The antibody Fv in this study covers a patch of loops and short strands on inosine-5'-monophosphate dehydrogenase from Methanosarcinales. Pairs of aspartates mark this surface, with histidine, lysine, proline and valine nearby.

The target sequence, which may be a single domain of the enzyme: MKIKEIMTKDVICCSPDDPVKHVSQLLRENKISGIPVVHDDKVVGIITGKDILKLLEVPEKNTMLWLPSPFEVIEVPIRELINWEEAKHALDDVGIKKASEIMSQPVITASPENSLEAVASKMVKHNVNRIPIVEDGHLVGIITRQNVIAGLSLSDNGNSMDEE

The starting antibody: VH: EVQLQQSGPVLVKPGASVKISCKASGYTFTKYDMHWVRQSNGKSLEWIGRIEPNKGYTSYKHNFKDKASLTVDKSSSTAYMELHSLTSEDSAVYYCARGSRAYWGQGTTLTVSS VL: QAVVTQESALTTSPGETVTLTCRSSTGAVTTNNYVNWVQEKPDHLFTGLIAGTSYRTPGVPARFSGSLIGDKAALTITGAQTEDEAIYFCALDYNFQWVFGGGTKLTVL

In silico complex, binder last:
Amino acid sequence: MKIKEIMTKDVICCSPDDPVKHVSQLLRENKISGIPVVHDDKVVGIITGKDILKLLEVPEKNTMLWLPSPFEVIEVPIRELINWEEAKHALDDVGIKKASEIMSQPVITASPENSLEAVASKMVKHNVNRIPIVEDGHLVGIITRQNVIAGLSLSDNGNSMDEE
Amino acid sequence: EVQLQQSGPVLVKPGASVKISCKASGYTFTKYDMHWVRQSNGKSLEWIGRIEPNKGYTSYKHNFKDKASLTVDKSSSTAYMELHSLTSEDSAVYYCARGSRAYWGQGTTLTVSS
Amino acid sequence: QAVVTQESALTTSPGETVTLTCRSSTGAVTTNNYVNWVQEKPDHLFTGLIAGTSYRTPGVPARFSGSLIGDKAALTITGAQTEDEAIYFCALDYNFQWVFGGGTKLTVL
Repeated sequence: MKIKEIMTKDVICCSPDDPVKHVSQLLRENKISGIPVVHDDKVVGIITGKDILKLLEVPEKNTMLWLPSPFEVIEVPIRELINWEEAKHALDDVGIKKASEIMSQPVITASPENSLEAVASKMVKHNVNRIPIVEDGHLVGIITRQNVIAGLSLSDNGNSMDEE
Repeated sequence: EVQLQQSGPVLVKPGASVKISCKASGYTFTKYDMHWVRQSNGKSLEWIGRIEPNKGYTSYKHNFKDKASLTVDKSSSTAYMELHSLTSEDSAVYYCARGSRAYWGQGTTLTVSS
Repeated sequence: QAVVTQESALTTSPGETVTLTCRSSTGAVTTNNYVNWVQEKPDHLFTGLIAGTSYRTPGVPARFSGSLIGDKAALTITGAQTEDEAIYFCALDYNFQWVFGGGTKLTVL
């Protein structure tokens, strides 16, 4: 089975100049965890939710910021209110950074003619959950671990399941 | 065929501003950055800045940040560079260029003379 | 601040193969530097030759080729011709900003 048969073809992308705030919005609105960065019609990087979360890391020494959970949001400690201006500036700083400043490089990519097994091996070797698919340097799709797992269930080349 | 056609030579006095155009044809204008470069009196080339044409994002070399302003008109596939507060040191030939596949305009000679 | 270095001058003869190089002060040149090669002929006439390390601009003669050799970018002219006498600039892309080399004057005798 070749990747072109199971890849997502309508790829949501961003520009290296896009603010991180815009990238975060794209990830959330489209319910995706990673987005290719495209410049001059070529893939130049990739941004994951993990890359964005790294920017929100608050040093323990500088601030006492509680990150909310569903059950703890309503009980914000008073000391976090005292540090509100610092937290607000940190969030503003994250929002204005450009995609090019946080994207992963070099980009791990694959061909639409690659086998499912080759791409799965690449995901493991490079510890990545998604790989942009390029042809002649141009983005033609994206493949995720979920796509690979779904492709295995459709494959006749192994112990794949063809049933619901 | 890809072509970058620039506006003609300009002679201005010190302190003036000028706007140089670069009309692109033969490709999808919004897909590729437009770069601006100058060459002064047979010297090396200097990169001035670039503009991403779809959303108008710009970046400039530090020493050109207050000298140059880059814009585009998507409907006419034309990039513009406005140069401000001109001095004789700004006299040069100015080029637009598309980095992908190395297409260059023919150049626009700017002369700043009292 | 990155500095891009080229040979100041090279001389070759018609029919010979000559290689021009382009070095980065920040380390090895990679495909991420999107190397561009441009030819300047008299009266400030610039013609793009190579983009993205090795992609030849349409219409450029096949004798021009681009590559990475060791830590440097290279422009190779296989079978130089007298009309190839020109100044050749390379540009390296650093985070979507260009830095030009000083240019190599190629003389074809």

All structures and changes in binding described here come from computation, not measurement. Numbering runs sequentially along each chain, without a standard antibody scheme. Antibody residues are marked heavy or light, and each variant is built on and compared with the current lead, the best design so far.

## Three tyrosines

What happens with heavy Y32->D + heavy Y57->N + light Y34->L? The variant is predicted to bind more weakly. In the starting design, heavy Y32 in CDR-H1 rests against target D40 and D41. Heavy Y57 in CDR-H2 lies over target D17 and D18, hydrogen bonding to the latter, and light Y34 in CDR-L1 meets target K42.

The variant cannot be placed reliably on the target. Losing aromatic surface and putting an acid beside aspartates could both hurt, but no single swap can be blamed.

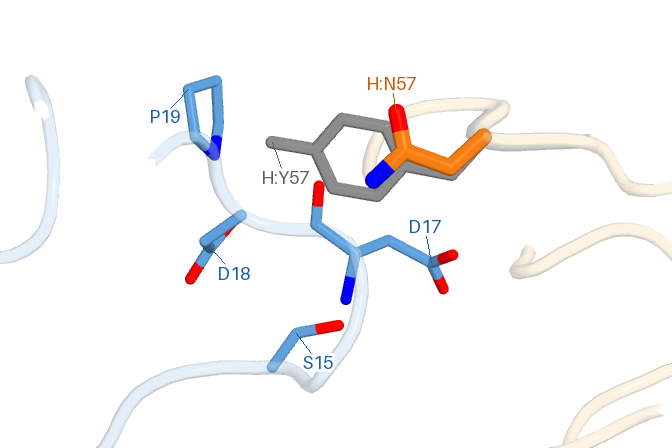
Heavy Y57->N near target S15, D17, D18 and P19, with the variant overlaid on the earlier pose (old side chain gray, new one orange, target residues blue). Throughout, dashed lines are the polar contacts of just the one model drawn; the text follows the consensus of the predictions, so the two can differ.

## Tyrosine in CDR-H3

How does heavy R101->Y fare? It underperforms in silico. The arginine only grazes target H138, yet with tyrosine the binding arrangement becomes uncertain. So faint a contact does not explain the loss, though the arginine might help shape the loop or complement the acidic surface.

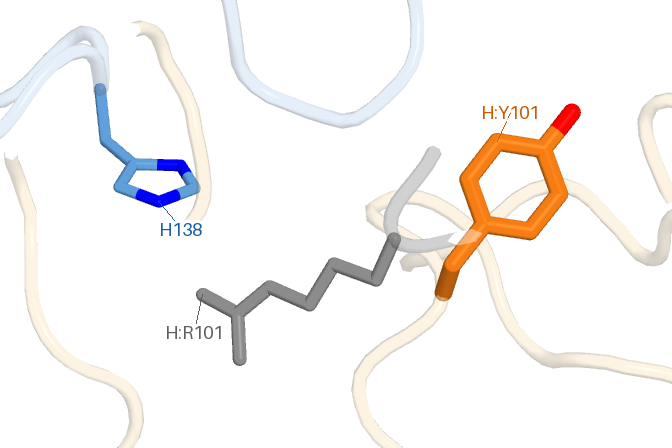
Heavy R101->Y beside target H138.

## Leucine at heavy 32

What does heavy Y32->L do? Predicted binding stays about the same. Leucine sits against target D40 and D41 as tyrosine does, although neighboring heavy D33 stops pressing against target H39. The ring and hydroxyl appear dispensable if another bulky side chain covers the spot. With no advantage, the swap is not kept.

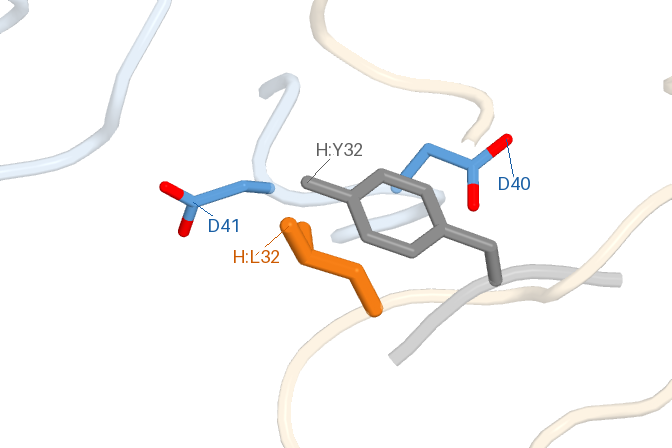
Heavy Y32->L next to target D40 and D41.

## A hydroxyl at light 96

Does light F96->Y change the picture? It brings a predicted loss. This CDR-L3 phenylalanine nestles against target P16, H39 and V44, a largely nonpolar site, and the tyrosine version has no dependable pose. The added hydroxyl may crowd the site or be buried without a partner.

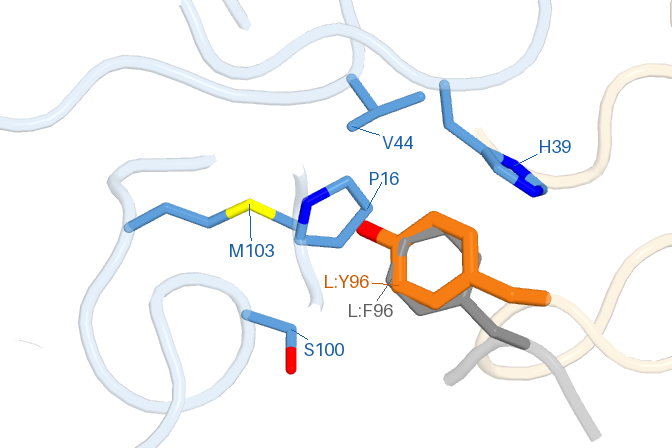
Light F96->Y among target P16, H39, V44, S100 and M103.

## A larger ring at light 96

And light F96->W? The modelled interface deteriorates. Tryptophan offers more surface to target P16, H39 and V44, but the model cannot settle on how this variant binds. Both tyrosine and tryptophan add bulk and a polar group, which suggests a site closely matched to phenylalanine.

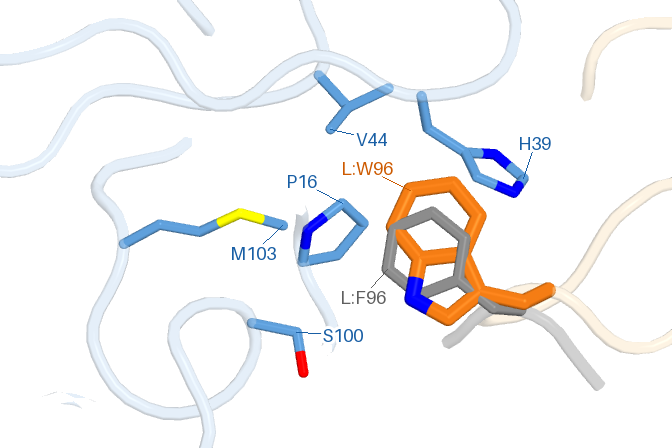
Light F96->W with target P16, H39, V44, S100 and M103.

## An amide at heavy 32

What comes of heavy Y32->N? It is predicted to destabilize the complex. Asparagine could in principle hydrogen bond to target D40 or D41, where the tyrosine rests, but no trustworthy arrangement emerges. Since the similarly sized leucine is tolerated, nonpolar surface seems to matter here.

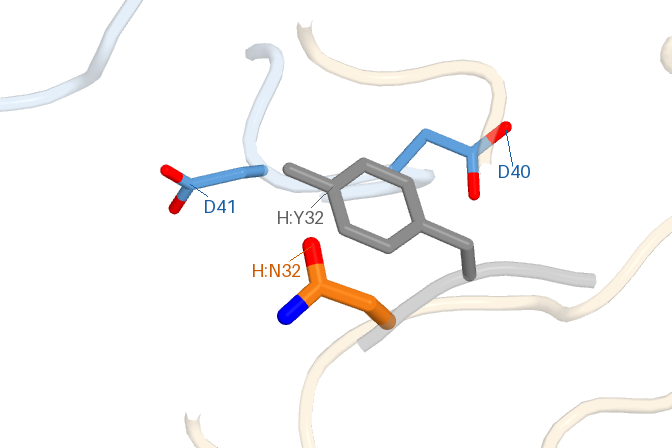
Heavy Y32->N beside target D40 and D41.

## Glycine at heavy 32

Where does heavy Y32->G leave the design? Binding is predicted to weaken. Glycine removes the side chain that covers target D40 and D41, and the antibody's placement becomes doubtful. This fits a need for nonpolar bulk, though a more flexible loop could also contribute.

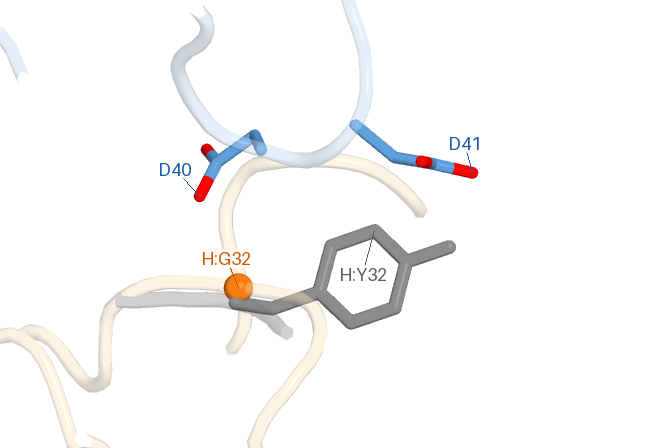
Heavy Y32->G near target D40 and D41, with the variant overlaid on the earlier pose.

## Arginine in CDR-L1

What is the effect of light N32->R? It gives a predicted gain. The asparagine only brushes target P106, whereas arginine lies against target Q105 and hydrogen bonds to it. A longer side chain rich in hydrogen bond donors probably reaches a loop that asparagine cannot use. This variant becomes the current lead.

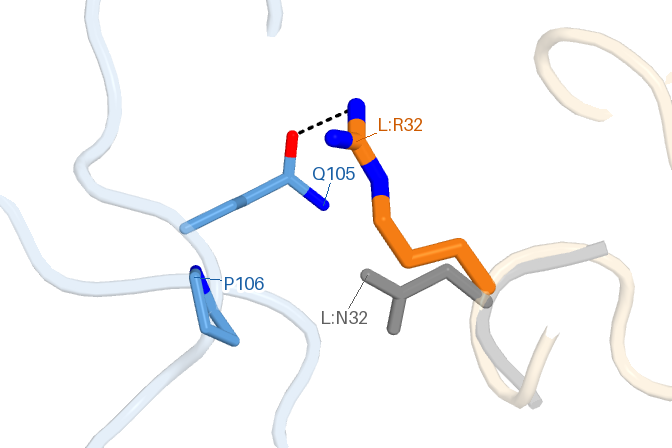
Light N32->R with target Q105 and P106.

## Isoleucine in CDR-H3

How does the complex respond to heavy S100->I? The predicted loss is large. The small serine sits against target D40, and with isoleucine no convincing binding mode remains. A branched, greasy side chain may not fit there, or may cut the aspartate off from water without offering a hydrogen bond.

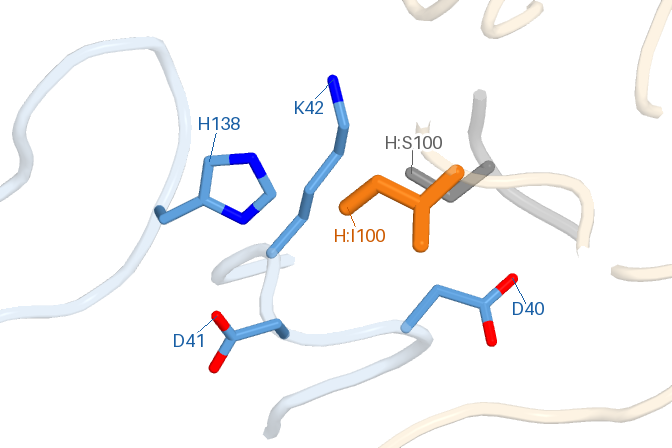
Heavy S100->I near target D40, D41, K42 and H138.

## An amide at heavy 33

What follows from heavy D33->N? The variant is predicted to bind much more tightly. The CDR-H1 aspartate touches and hydrogen bonds to target H39 and has a backbone hydrogen bond to target D40, but it also puts its negative charge close to D40. Asparagine gives up the H39 contacts and hydrogen bonds to D40. Replacing a repelling charge with a donor of nearly the same shape is the likely benefit.

The surroundings adjust too. Heavy H35 gains a hydrogen bond to target D40, heavy E52 gains one to target S15, and heavy R50 meets target H39, while heavy Y32 loses touch with D40. The swap joins light R32 in the current lead.

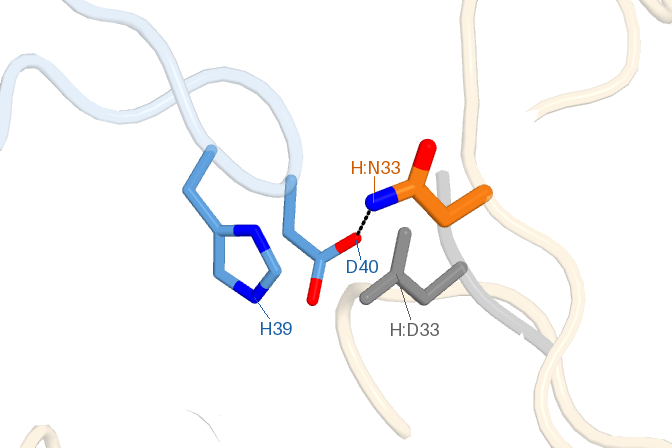
Heavy D33->N beside target H39 and D40.

## Tyrosine at heavy 55

What about heavy K55->Y? It underperforms the current lead in silico. The CDR-H2 lysine forms a salt bridge with target D18 and a hydrogen bond to target H22, while tyrosine merely leans on H22. Heavy Y57 picks up contact with target P19 but loses its hydrogen bond to D18, and heavy E52 loses its bond to target S15. The new packing apparently cannot repay the lost polar interactions.

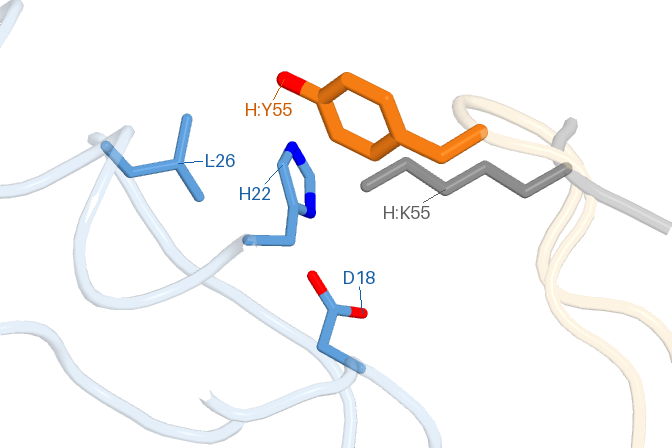
Heavy K55->Y with target D18, H22 and L26.

## Swaps across three loops

What do heavy S100->G + light Y55->D + light Q97->R do together? The modelled interface improves. Heavy S100 has no persistent target contact in the current lead, whereas glycine makes a backbone hydrogen bond to target D40. Light Y55 in CDR-L2 rests on target D136 and G137, a contact the aspartate gives up. Neither glutamine nor arginine at light 97, in CDR-L3, engages the target consistently.

Elsewhere, heavy K31 settles against target D41 with a hydrogen bond between their backbones, and heavy Y32 returns to D40. The hydrogen bonds from heavy H35 to D40 and heavy E52 to target S15 disappear, as does a contact between light Y34 and target V44. Glycine may let the loop approach more closely, but the credit belongs to the set. All three swaps are carried forward.

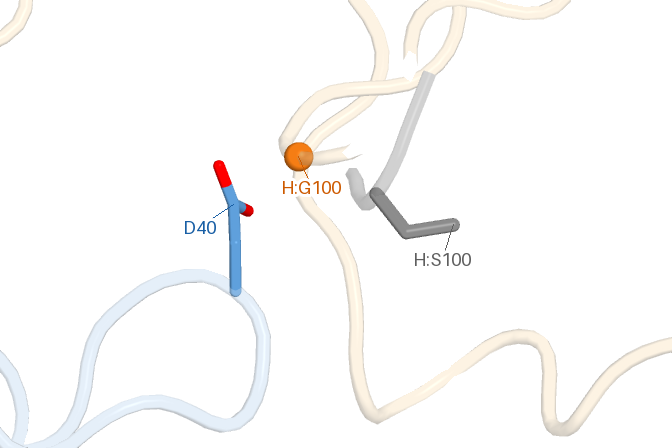
Heavy S100->G next to target D40.

## Valine at heavy 57

How does heavy Y57->V turn out? It is predicted to destabilize the complex severely. The tyrosine now spans target D17, D18 and P19 and hydrogen bonds to D18, while the valine variant has no reliable pose. Short and nonpolar, valine probably supplies neither the coverage nor the polar tip that this loop needs.

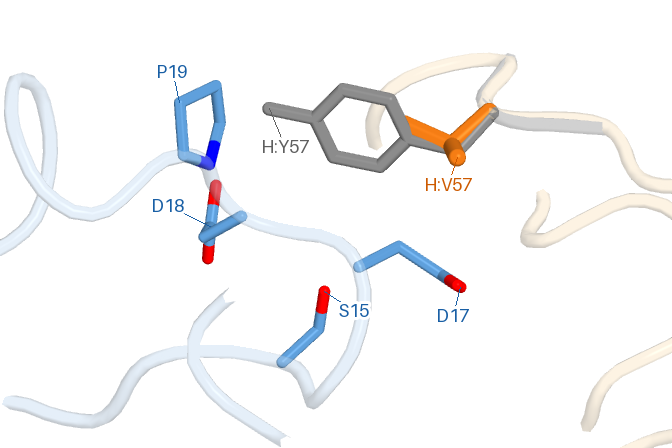
Heavy Y57->V near target S15, D17, D18 and P19, with the variant overlaid on the earlier pose.

## Glutamine at heavy 57

What changes with heavy Y57->Q? There is a predicted loss, though smaller than with valine. Glutamine keeps a hydrogen bond to target D18, adds one to target S15 and still touches target D17, but it no longer lies across D18 and P19. Hydrogen bonding seems to replace only part of what the broad ring provides.

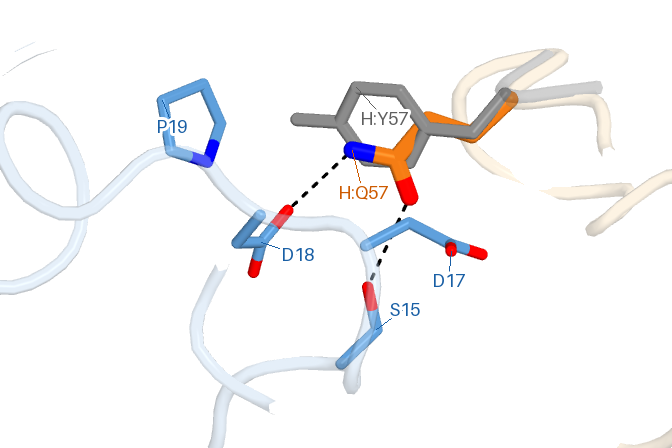
Heavy Y57->Q among target S15, D17, D18 and P19.

## Lysine at heavy 33

What does heavy N33->K make of the site beside target D40? The variant is predicted to bind far more weakly. Asparagine hydrogen bonds to D40 through both backbone and side chain, and with lysine the model finds no secure placement. Opposite charge is evidently not enough. Lysine may be too long for a space that suits a compact amide.

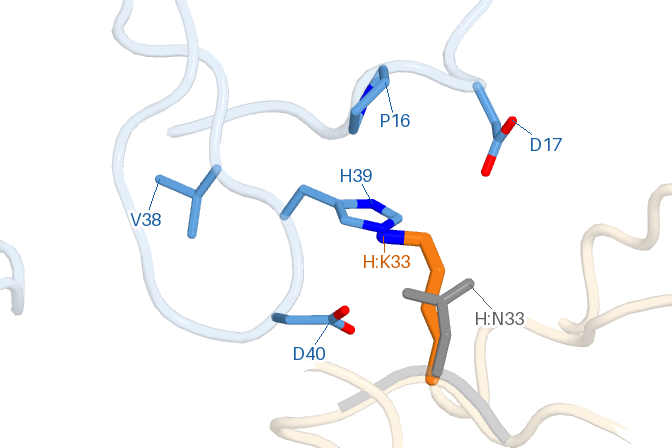
Heavy N33->K near target P16, D17, V38, H39 and D40, with the variant overlaid on the earlier pose.

## Three aromatic positions

What results from heavy Y57->A + light Y34->F + light F96->R? The modelled interface deteriorates sharply, leaving the pose unresolved. Alanine removes the ring covering target D17 through P19, and phenylalanine drops a hydroxyl beside target K42. Arginine brings charge to where light F96 meets target P16, H39, V44, S100 and M103. Earlier variants make heavy 57 and light 96 plausible suspects, but the effects cannot be separated.

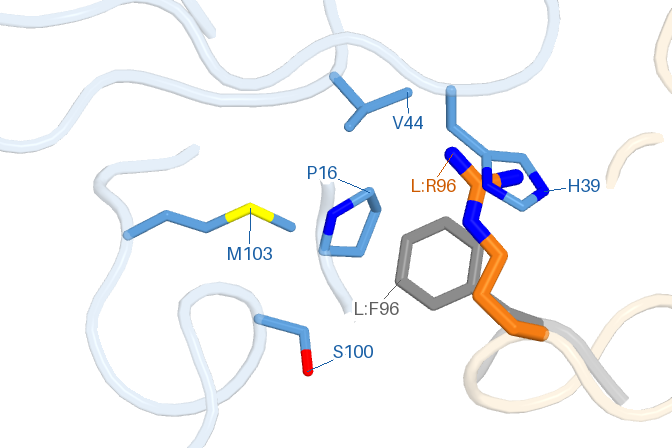
Light F96->R near target P16, H39, V44, S100 and M103, with the variant overlaid on the earlier pose.

## Serine at heavy 55

How does heavy K55->S compare? It produces a large predicted loss, and the variant cannot be positioned with confidence. Serine lacks the charge for lysine's salt bridge with target D18 and is probably too short to reach target H22. Tyrosine also loses the charge but still touches H22, which may explain its milder penalty.

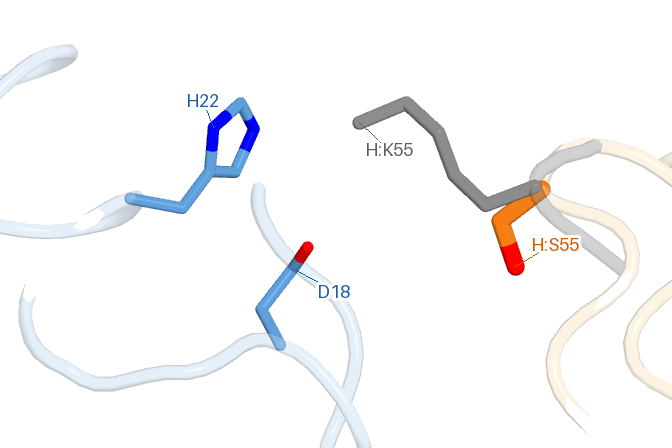
Heavy K55->S near target D18 and H22, with the variant overlaid on the earlier pose.

## What this surface wants

The best design carries heavy D33->N + heavy S100->G + light N32->R + light Y55->D + light Q97->R. It far outperforms the start in silico, and its interface is modelled with confidence.

Its sequence: VH: EVQLQQSGPVLVKPGASVKISCKASGYTFTKYNMHWVRQSNGKSLEWIGRIEPNKGYTSYKHNFKDKASLTVDKSSSTAYMELHSLTSEDSAVYYCARGGRAYWGQGTTLTVSS VL: QAVVTQESALTTSPGETVTLTCRSSTGAVTTRNYVNWVQEKPDHLFTGLIAGTSDRTPGVPARFSGSLIGDKAALTITGAQTEDEAIYFCALDYNFRWVFGGGTKLTVL

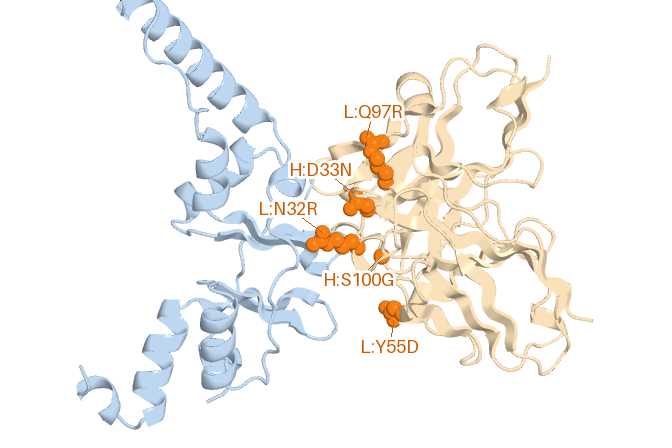
The final complex, with the target pale blue, the antibody pale orange and the side chains that differ from the start as orange spheres.

Around target D40 and D41, the predictions favor a close, uncharged fit: a compact amide at heavy 33, nonpolar bulk such as tyrosine or leucine at heavy 32, and a small residue at heavy 100. Glycine serves there, though it is only tested alongside other swaps.

At target D17 and D18, they favor long, positive side chains. Heavy R50 and K55 form the salt bridges, while heavy Y57 adds a broad ring and a hydrogen bond. On the light chain, phenylalanine at 96 suits the site around target P16, H39 and V44, and Y34 covers target K42. Arginine at light 32 gives a predicted gain, although its contact with target Q105 is not among those seen in the final model.

The predictions argue against an acid or lysine at heavy 33, isoleucine at heavy 100, small or polar replacements at heavy 32, tyrosine at heavy 101 and larger rings at light 96. They also discourage giving up the charge at heavy 55 or the ring at heavy 57. Even on this acidic surface, positive charge appears useful only where the side chain fits.